# Redesigning a minibinder, one mutant at a time

Our target is a glycosyl transferase family 3 N-terminal domain-containing protein from Gammaproteobacteria.

Here is its sequence: MQDEDIMTGEMLVETVENQLADGNPIQVKETLMRLMMTGTPREEAIEMIACALSVEVFDVVKNGGSFDLKRYAENLSALPDMPWEFED

And here is the minibinder we start from: QSRARLRLLRRFAFLRPPLKEYVRRKVAEEGVPPATSPAEEEEQIRYYLSELLREHFGQKAVAAQ

Predicted starting complex, target first:
């Protein structure tokens, strides 16, 4: 476990918390509520949401793209499963 | 450590090589001297990741200090 990866993971978690505080995108809050209602502790649910956010971050850093709300929302709806190509 | 945290850490290990390349491009574009140590490189990574997150994902400006 790398200390640097722990610190950057915390940055993504913070970003998810900011999305919740802003209520934007609303799909983050909806997903958090669904995960908690189905038994996932809040901290774990936030970390799962951050994994979905990382897909969007990867696209920006790799391809020069921009945030794709449709893709983000689809990946959020799949949680706790993570079907994107590198999560098995 | 929770299973979700371990998966998040694995996501960052996967993200780190393309993030390093992104940071090198940003550093060159802005005329910033290249990192001379691993610690300096990590500071640049965190800086530009923070900027990316703010720019692309609607993060509130907590403090531009």
């Amino acid at each position: 476990m790398q200390d640097e990866d722990i610190m950057t993971g915390e940055m993504l978690v913070e970003t998810v918390e900011n999305q919740l505080a802003d209520g934007n995108p609303i799909q983050v809050k909806e997903t958090l509520m669904r995960l908690m209602m189905t038994g996932t502790p809040r901290e774990e649910a936030i970390e799962m949401i951050a994994c979905a956010l990382s897909v969007e971050v990867f696209d920006v850093v790799k391809n020069g793209g921009s945030f794709d709300l449709k893709r983000y929302a689809e990946n959020l709806s799949a949680l706790p499963d993570m079907p994107w190509e590198f999560e098995d | 450590q929770s299973r979700a945290r371990l998966r998040l850490l694995r996501r960052f290990a996967f993200l780190r090589p393309p993030l390093k390349e992104y940071v090198r491009r940003k550093v060159a574009e802005e005329g910033v001297p290249p990192a001379t140590s691993p610690a300096e490189e990590e500071e640049q990574i965190r800086y530009y990741l923070s900027e990316l997150l703010r720019e692309h994902f609607g993060q509130k400006a907590v403090a531009a200090q």

Every structure you will hear about, and every verdict on binding, comes from computation rather than measurement.

## 1. F14K/R46E/Q59G

The binder bearing F14K/R46E/Q59G is predicted to stick about as well as the starting design, our first baseline. On the binder's first helix, Phe14 rests against target Phe58; lysine trades that for a salt bridge to target Asp88. On the second helix, Glu46 keeps target Met7 but lets go of Met11, while Gly59, in the binder's tail, only grazes target Asn18. These effects may cancel, or each may be small. We keep the baseline.

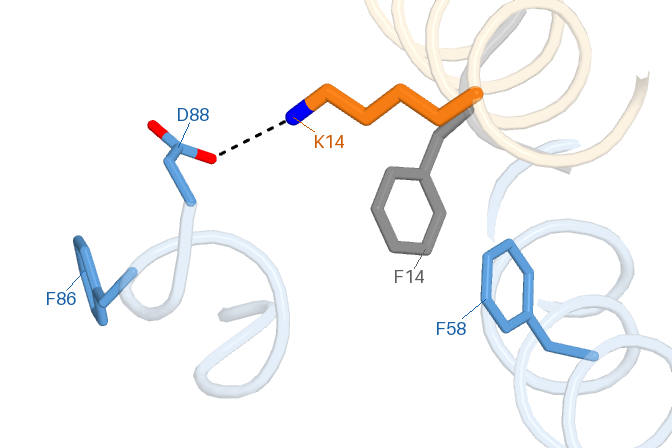
Here is F14K beside target Phe58, Phe86 and Asp88, with the old side chain gray, the new one orange and the target's residues blue. These views use one predicted model apiece and draw its polar contacts as dashes; only those that persist from model to model count as bonds in the text.

## 2. F14K/P17G/V32L

Next, F14K/P17G/V32L: no real change in predicted binding. Binder Lys14 again exchanges target Phe58 for Asp88, so an aromatic ring seems dispensable here. Binder positions 17, in the first helix, and 32, in a loop, have no lasting contact with the target before or after. Nothing is carried forward.

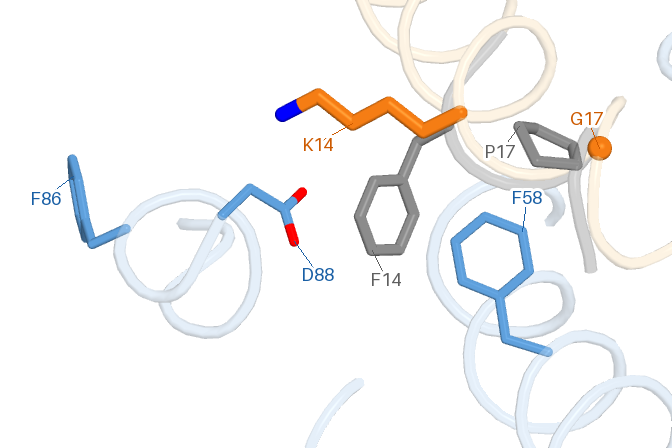
F14K and P17G are shown with target Phe58, Phe86 and Asp88.

## 3. R11I/F12M/F14R

If the binder takes on R11I/F12M/F14R, its engagement is predicted to be greatly enhanced. All three substitutions lie in the first helix. Ile11 keeps arginine's contact with target Cys51 and adds Glu85. Where Phe12 touches target Gly9 and Leu12, Met12 also reaches Asp5 and Thr8, perhaps because a flexible chain follows the target helix better than a rigid ring. Arg14 leaves target Phe58 to form a salt bridge with Glu85. We cannot divide the credit, and all three enter the new baseline.

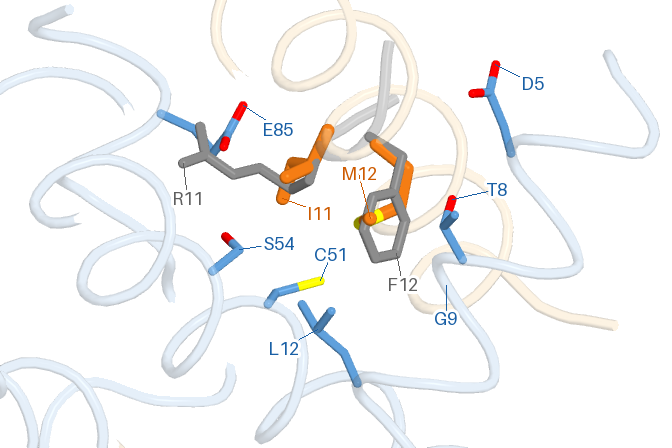
F12M and R11I appear with target Asp5, Thr8, Gly9, Leu12, Cys51 and Glu85.

## 4. Q1P/R3P/A61P

Relative to that baseline, Q1P/R3P/A61P is expected to bind about the same. Binder positions 1 and 61 have no steady partner, and position 3 brushes target Glu44 either way. Proline can disrupt a helix, but this near the chain ends there is probably little to disrupt. The baseline stands.

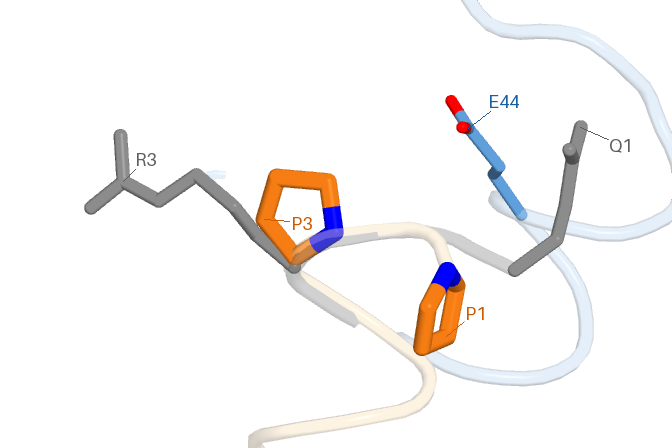
R3P and Q1P are drawn with target Glu44.

## 5. M12F/R16V/Q59G

Against the baseline, the M12F/R16V/Q59G mutant loses heavily on predicted affinity. Restoring binder Phe12 gives up target Asp5 and Thr8. One turn along, binder Arg16 offers a salt bridge to target Asp5 and a hydrogen bond to the Glu4 backbone; valine merely lies against both. Binder Gln59 has little contact to lose, so suspicion falls on the two helix substitutions. We adopt none of the three.

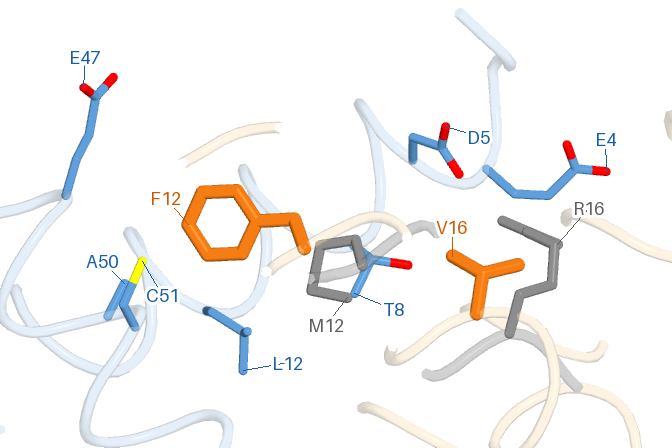
M12F and R16V are shown with target Glu4, Asp5, Thr8 and Leu12.

## 6. V32L/R46E/Q59G

Apply V32L/R46E/Q59G, and computed binding stays roughly flat. Binder Arg46 lies along target Met7 and Met11, which the shorter glutamate hardly reaches. The binder's loop residues Leu32 and Gly59 have no steady partners. Since even charge reversal is tolerated, position 46 seems a minor contributor. Our baseline is unchanged.

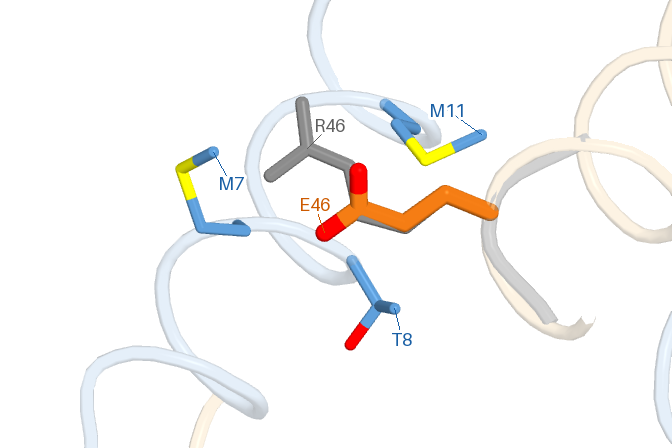
Here is R46E with target Met7, Thr8 and Met11.

## 7. R10W/L15Y/Q59L

The binder bearing R10W/L15Y/Q59L is predicted to stick less well than the baseline, so we leave it. Binder Trp10 finds no partner, and Leu59 only skims target Asn18. Leu15 sits against target Val57 and Phe58; tyrosine keeps Phe58 but swaps Val57 for Lys62. The bridge from binder Arg14 to target Glu85 also disappears. Possibly the bulky ring unsettles its neighbours.

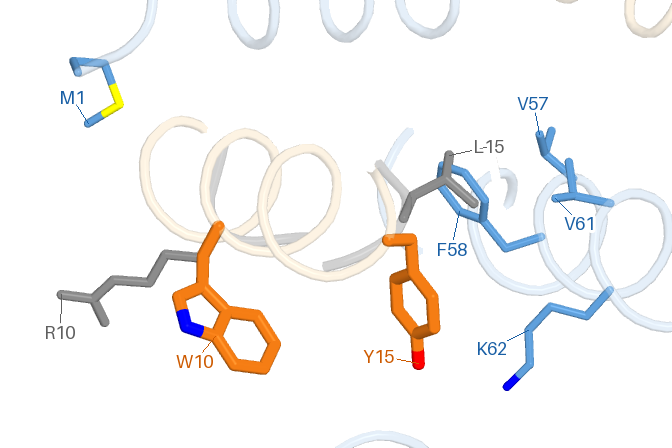
L15Y and R10W appear with target Met1, Val57, Phe58 and Lys62.

## 8. M12F/R46A/S50A

Now M12F/R46A/S50A: a far worse binder, by prediction. Phe12 loses target Asp5, and binder Arg16 loses its hydrogen bond to target Glu4. On the second helix, Ala46 drops target Met11, which position 50 only grazes either way. Because binder position 46 tolerates glutamate, Phe12 is the likelier cause, though it is not isolated. We stay with the baseline.

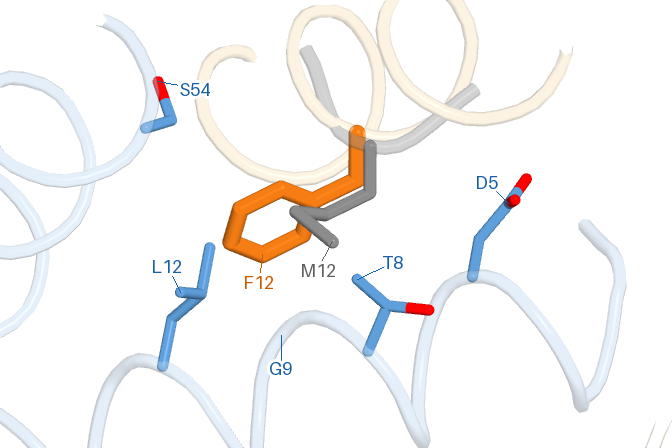
M12F is drawn among target Asp5, Thr8, Gly9, Leu12 and Ser54.

## 9. I11L/M12H/L49V

With I11L/M12H/L49V, we expect engagement to be severely impaired. Of methionine's target partners, His12 retains only Gly9. Leu11 loses target Glu85, and the shorter Val49, on the second helix, keeps target Met11 but loses Thr8. Packing thins along both binder helices, and a polar ring may be a poor match for target Leu12. The mutant is set aside.

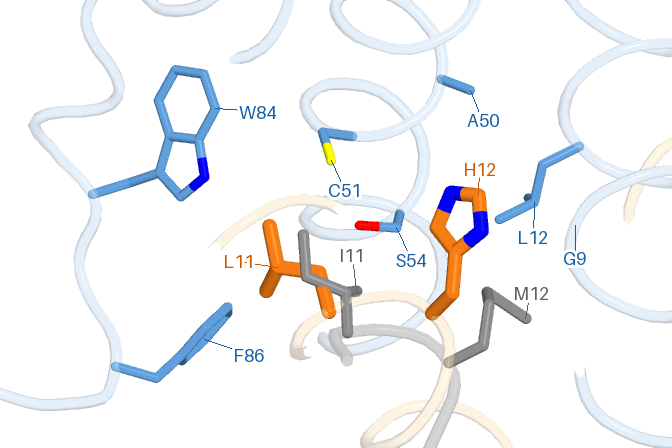
M12H and I11L are shown with target Gly9, Leu12, Ala50 and Cys51.

## 10. A13H/F57V/Q59E

Relative to the baseline, A13H/F57V/Q59E is modelled to bind much the same. Binder His13 gains a hydrogen bond to target Asp5, while Glu59 has no steady contact. At the end of the second helix, Phe57 meets target Leu53, Glu56, Val57 and Phe67. Valine keeps target Leu53 and Phe67 and picks up Thr15 and Gln19, so a smaller hydrophobic residue apparently suffices. The baseline holds.

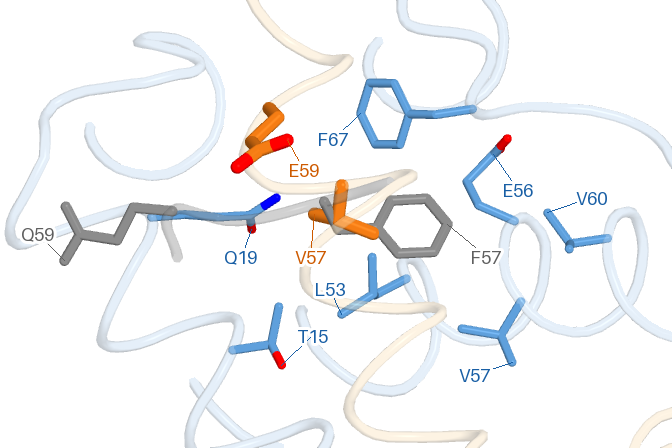
F57V and Q59E appear with target Thr15, Gln19, Leu53 and Phe67.

## 11. L9W/L53S/F57Y

The L9W/L53S/F57Y mutant falls far behind the baseline on predicted affinity. Binder Leu53 covers target Met11 and Leu12, and small, polar serine abandons both. Tyr57 keeps target Phe67 but moves to Asn24 and Pro25, hydrogen-bonding to the Asn24 backbone. On the first helix, Trp9 exchanges target Met1 for Asp5. The whole binder shifts, plausibly because a hydrophobic anchor is gone. We keep none of this.

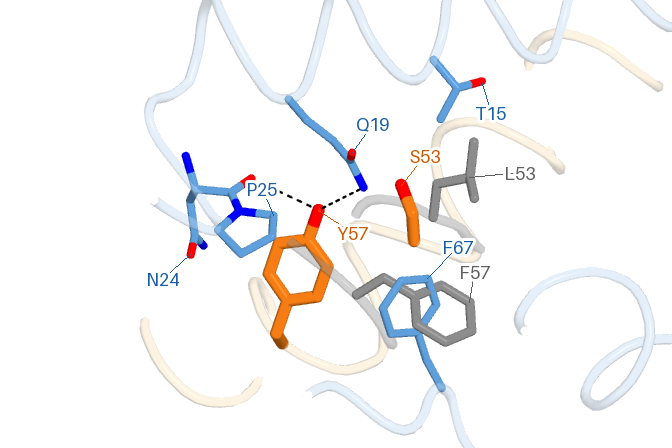
F57Y and L53S are shown with target Thr15, Gln19, Asn24, Pro25 and Phe67, the old binder overlaid on the new pose.

## 12. S2L/R16Y/F57W

If we apply S2L/R16Y/F57W, predicted binding drops steeply. Near the binder's N-terminus, Leu2 loses target Glu44. Tyr16 still touches target Glu4 but, being neutral, cannot replace the salt bridge to Asp5. Trp57 meets the same target residues as the tolerated valine, although its bulk could matter. Losing binder Arg16 is again a plausible cause, and the baseline remains.

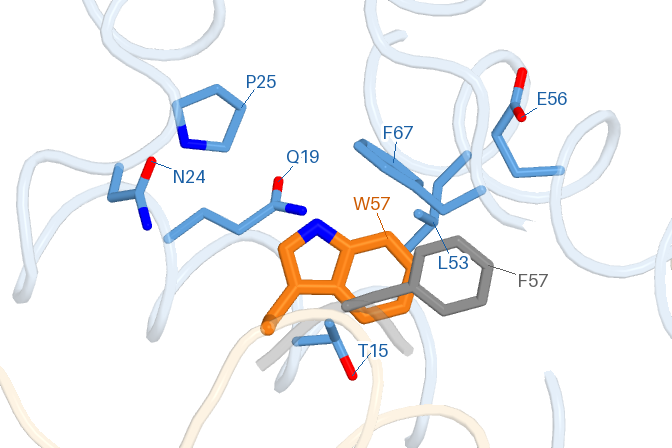
Here is F57W with target Thr15, Gln19, Leu53 and Phe67.

## 13. L6A/L8E/F57M

The binder bearing L6A/L8E/F57M is expected to hold on far more weakly than the baseline. Position 6 has no steady target contact, and Met57 keeps phenylalanine's partners. That points to the first helix's Leu8, which nestles against target Gly9, Ala50 and Cys51. Glutamate retains only Cys51 of these and brings its charge close to target Glu47, probably causing repulsion. We discard the mutant.

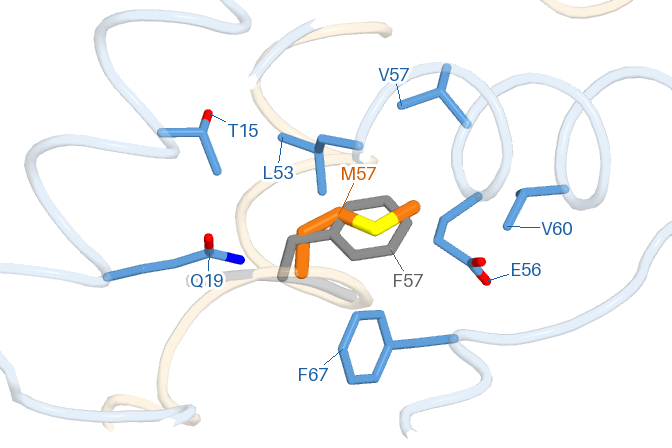
F57M is drawn with target Gln19, Leu53, Glu56, Val57 and Phe67.

## 14. L15S/H56V/F57L

Then L15S/H56V/F57L: essentially no change in computed binding. Ser15 keeps target Phe58 while releasing Val57. On the second helix, position 56 moves from target Val60 to Phe67, and Leu57 holds target Leu53 and Phe67, as valine does. Binder Arg16 loses its hydrogen bond to target Glu4, which suggests that bond is expendable. The baseline carries on.

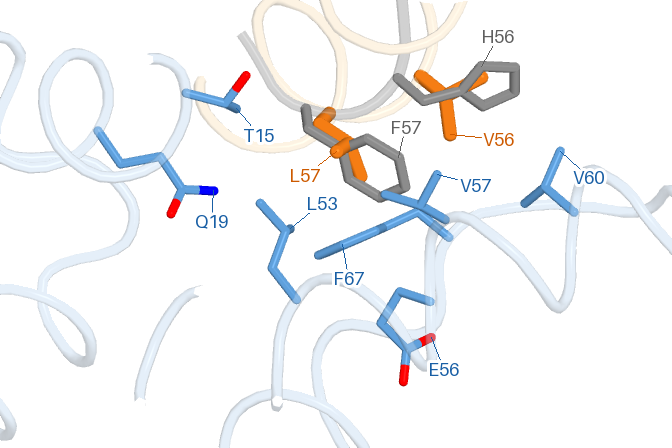
F57L and H56V appear with target Thr15, Leu53, Val60 and Phe67.

## 15. L15H/E42Q/H56L

If the binder takes on L15H/E42Q/H56L, its modelled engagement is enhanced. His15 keeps target Phe58 and loses Val57. On the second helix, Glu42 sits against target Glu4, acid beside acid; neutral glutamine meets target Met7 instead, which may relieve repulsion. Leu56 touches target Val60, as histidine does, but may suit that nonpolar partner better. Binder Met12 also gains target Phe58. No single substitution can claim the gain, and together they make our new baseline.

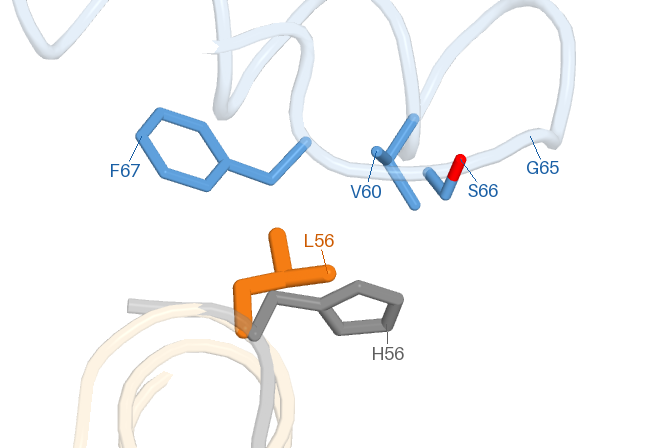
H56L is shown with target Val60, Gly65, Ser66 and Phe67.

## 16. L9E/H15N/P18D

Relative to this baseline, L9E/H15N/P18D is predicted to bind about equally well. Along the first helix, Asn15 keeps target Phe58 and hydrogen-bonds to Lys62, while binder Asp18 adds a salt bridge to the same lysine. Glu9 keeps target Met1 but loses Ile6. Lost packing may offset the polar gains, or water may compete for those bonds. We carry nothing forward.

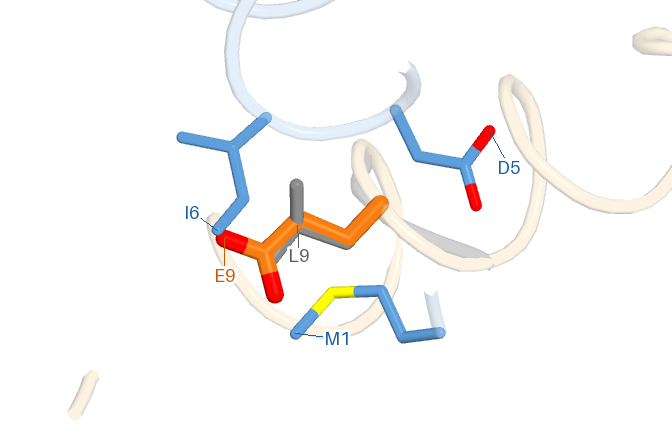
Here is L9E with target Met1, Asp5 and Ile6.

## 17. I11Y/A13S/L52P

Against the baseline, I11Y/A13S/L52P loses by a wide margin on computed affinity. The larger Tyr11 trades target Cys51 and Glu85 for Phe58 and Trp84. Ser13, like alanine, scarcely reaches target Asp5. Pro52 gives up leucine's contact with target Val60 and, lacking a backbone amide hydrogen, may distort the second helix. Binder Tyr11, Pro52 or both could be responsible. The baseline stays.

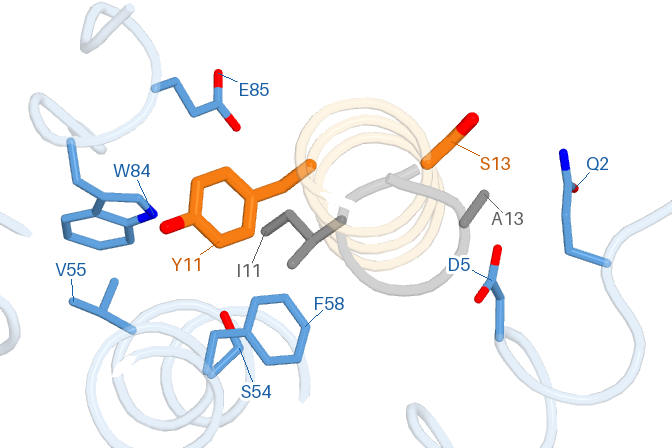
I11Y and A13S are drawn with target Asp5, Phe58, Trp84 and Glu85.

## 18. S2K/L53Y/F57N

Apply S2K/L53Y/F57N, and predicted binding falls sharply. This mutant cannot be placed reliably on the target, so we have only the old contacts to go on. Ser2 hydrogen-bonds to target Glu47, Leu53 covers target Met11 and Leu12, and Phe57 occupies the patch around target Phe67. A bulky tyrosine and a polar asparagine might spoil that hydrophobic packing, but this is conjecture. We retain the baseline.

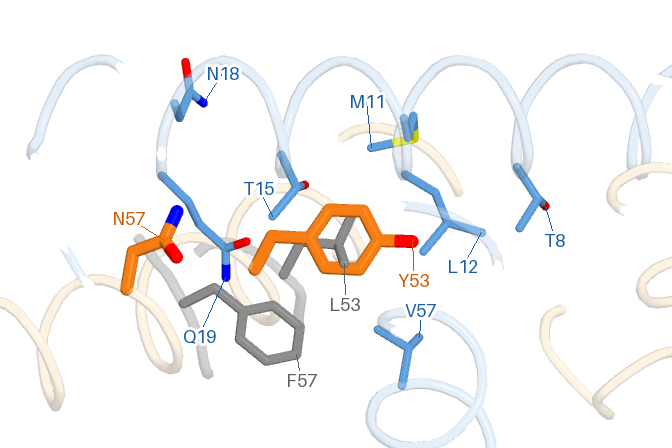
F57N and L53Y appear with target Met11, Leu12, Thr15 and Val57.

## 19. L9M/M12F/Q42E

The binder bearing L9M/M12F/Q42E is predicted to stick far worse than the baseline, and is not adopted. Met9 keeps target Met1 and Ile6, while Glu42 returns a negative charge to the vicinity of target Glu4. Notice that binder Phe12 now touches the same residues as methionine, so lost partners at that position cannot explain the result. Still, every return to phenylalanine accompanies a large loss, which suggests a problem of shape, here perhaps compounded by repulsion.

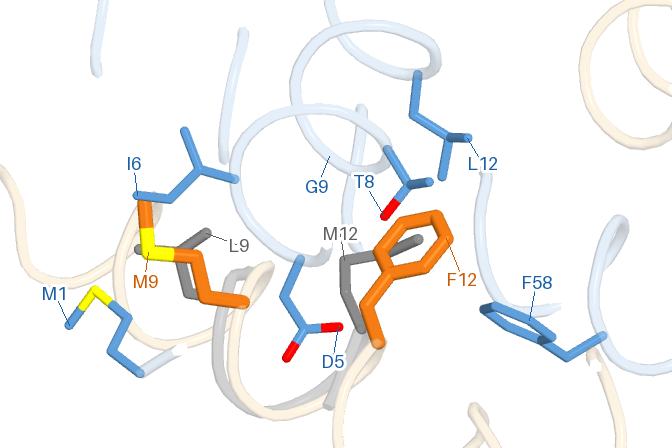
M12F and L9M are shown with target Met1, Asp5, Ile6, Thr8, Gly9, Leu12 and Phe58.

## What this target wants

Our best design carries R11I/F12M/F14R and L15H/E42Q/H56L. It is predicted to bind far better than the start, through a confidently modelled interface.

Here is its sequence: QSRARLRLLRIMARHRPPLKEYVRRKVAEEGVPPATSPAEEQEQIRYYLSELLRELFGQKAVAAQ

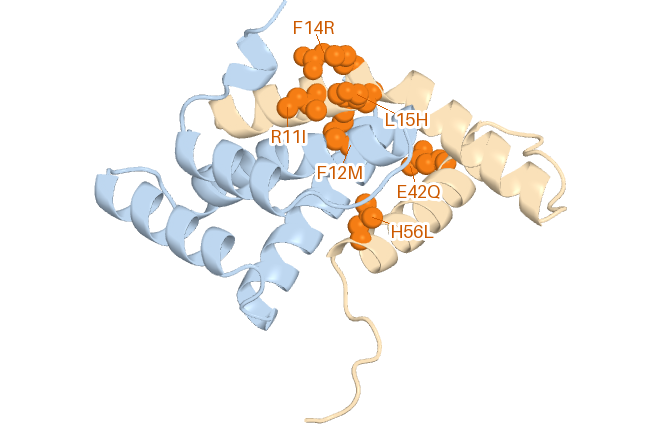
This is the whole final complex, with the target pale blue, the binder pale orange and the side chains that differ from the start as orange spheres.

So what should you take home? The substitutions come in groups, so each lesson is an inference. The predictions favor two helices presenting a hydrophobic face. On the first, that means Leu8 against target Gly9, Ala50 and Cys51, Ile11 against target Cys51 and Glu85, and especially flexible Met12 along target Asp5 to Leu12. On the second, it means Leu49 and Leu53 around target Met11, Leu52 and Leu56 on target Val60, and a nonpolar residue 57 beside target Phe67, where phenylalanine, leucine and valine all seem to serve.

Around that face, the predictions favor respecting the target's acids, with Arg16 at target Asp5, Arg14 at target Glu85 and a neutral residue 42 near target Glu4. Binder position 15 accepts modest polar side chains, and positions 32, 46 and 59 look forgiving.

What they disfavor in the binder is a ring at 12, an acid at 8 or 42, and the loss of Arg16 or Leu53, with weaker evidence against tyrosine at 11 or 15 and proline at 52.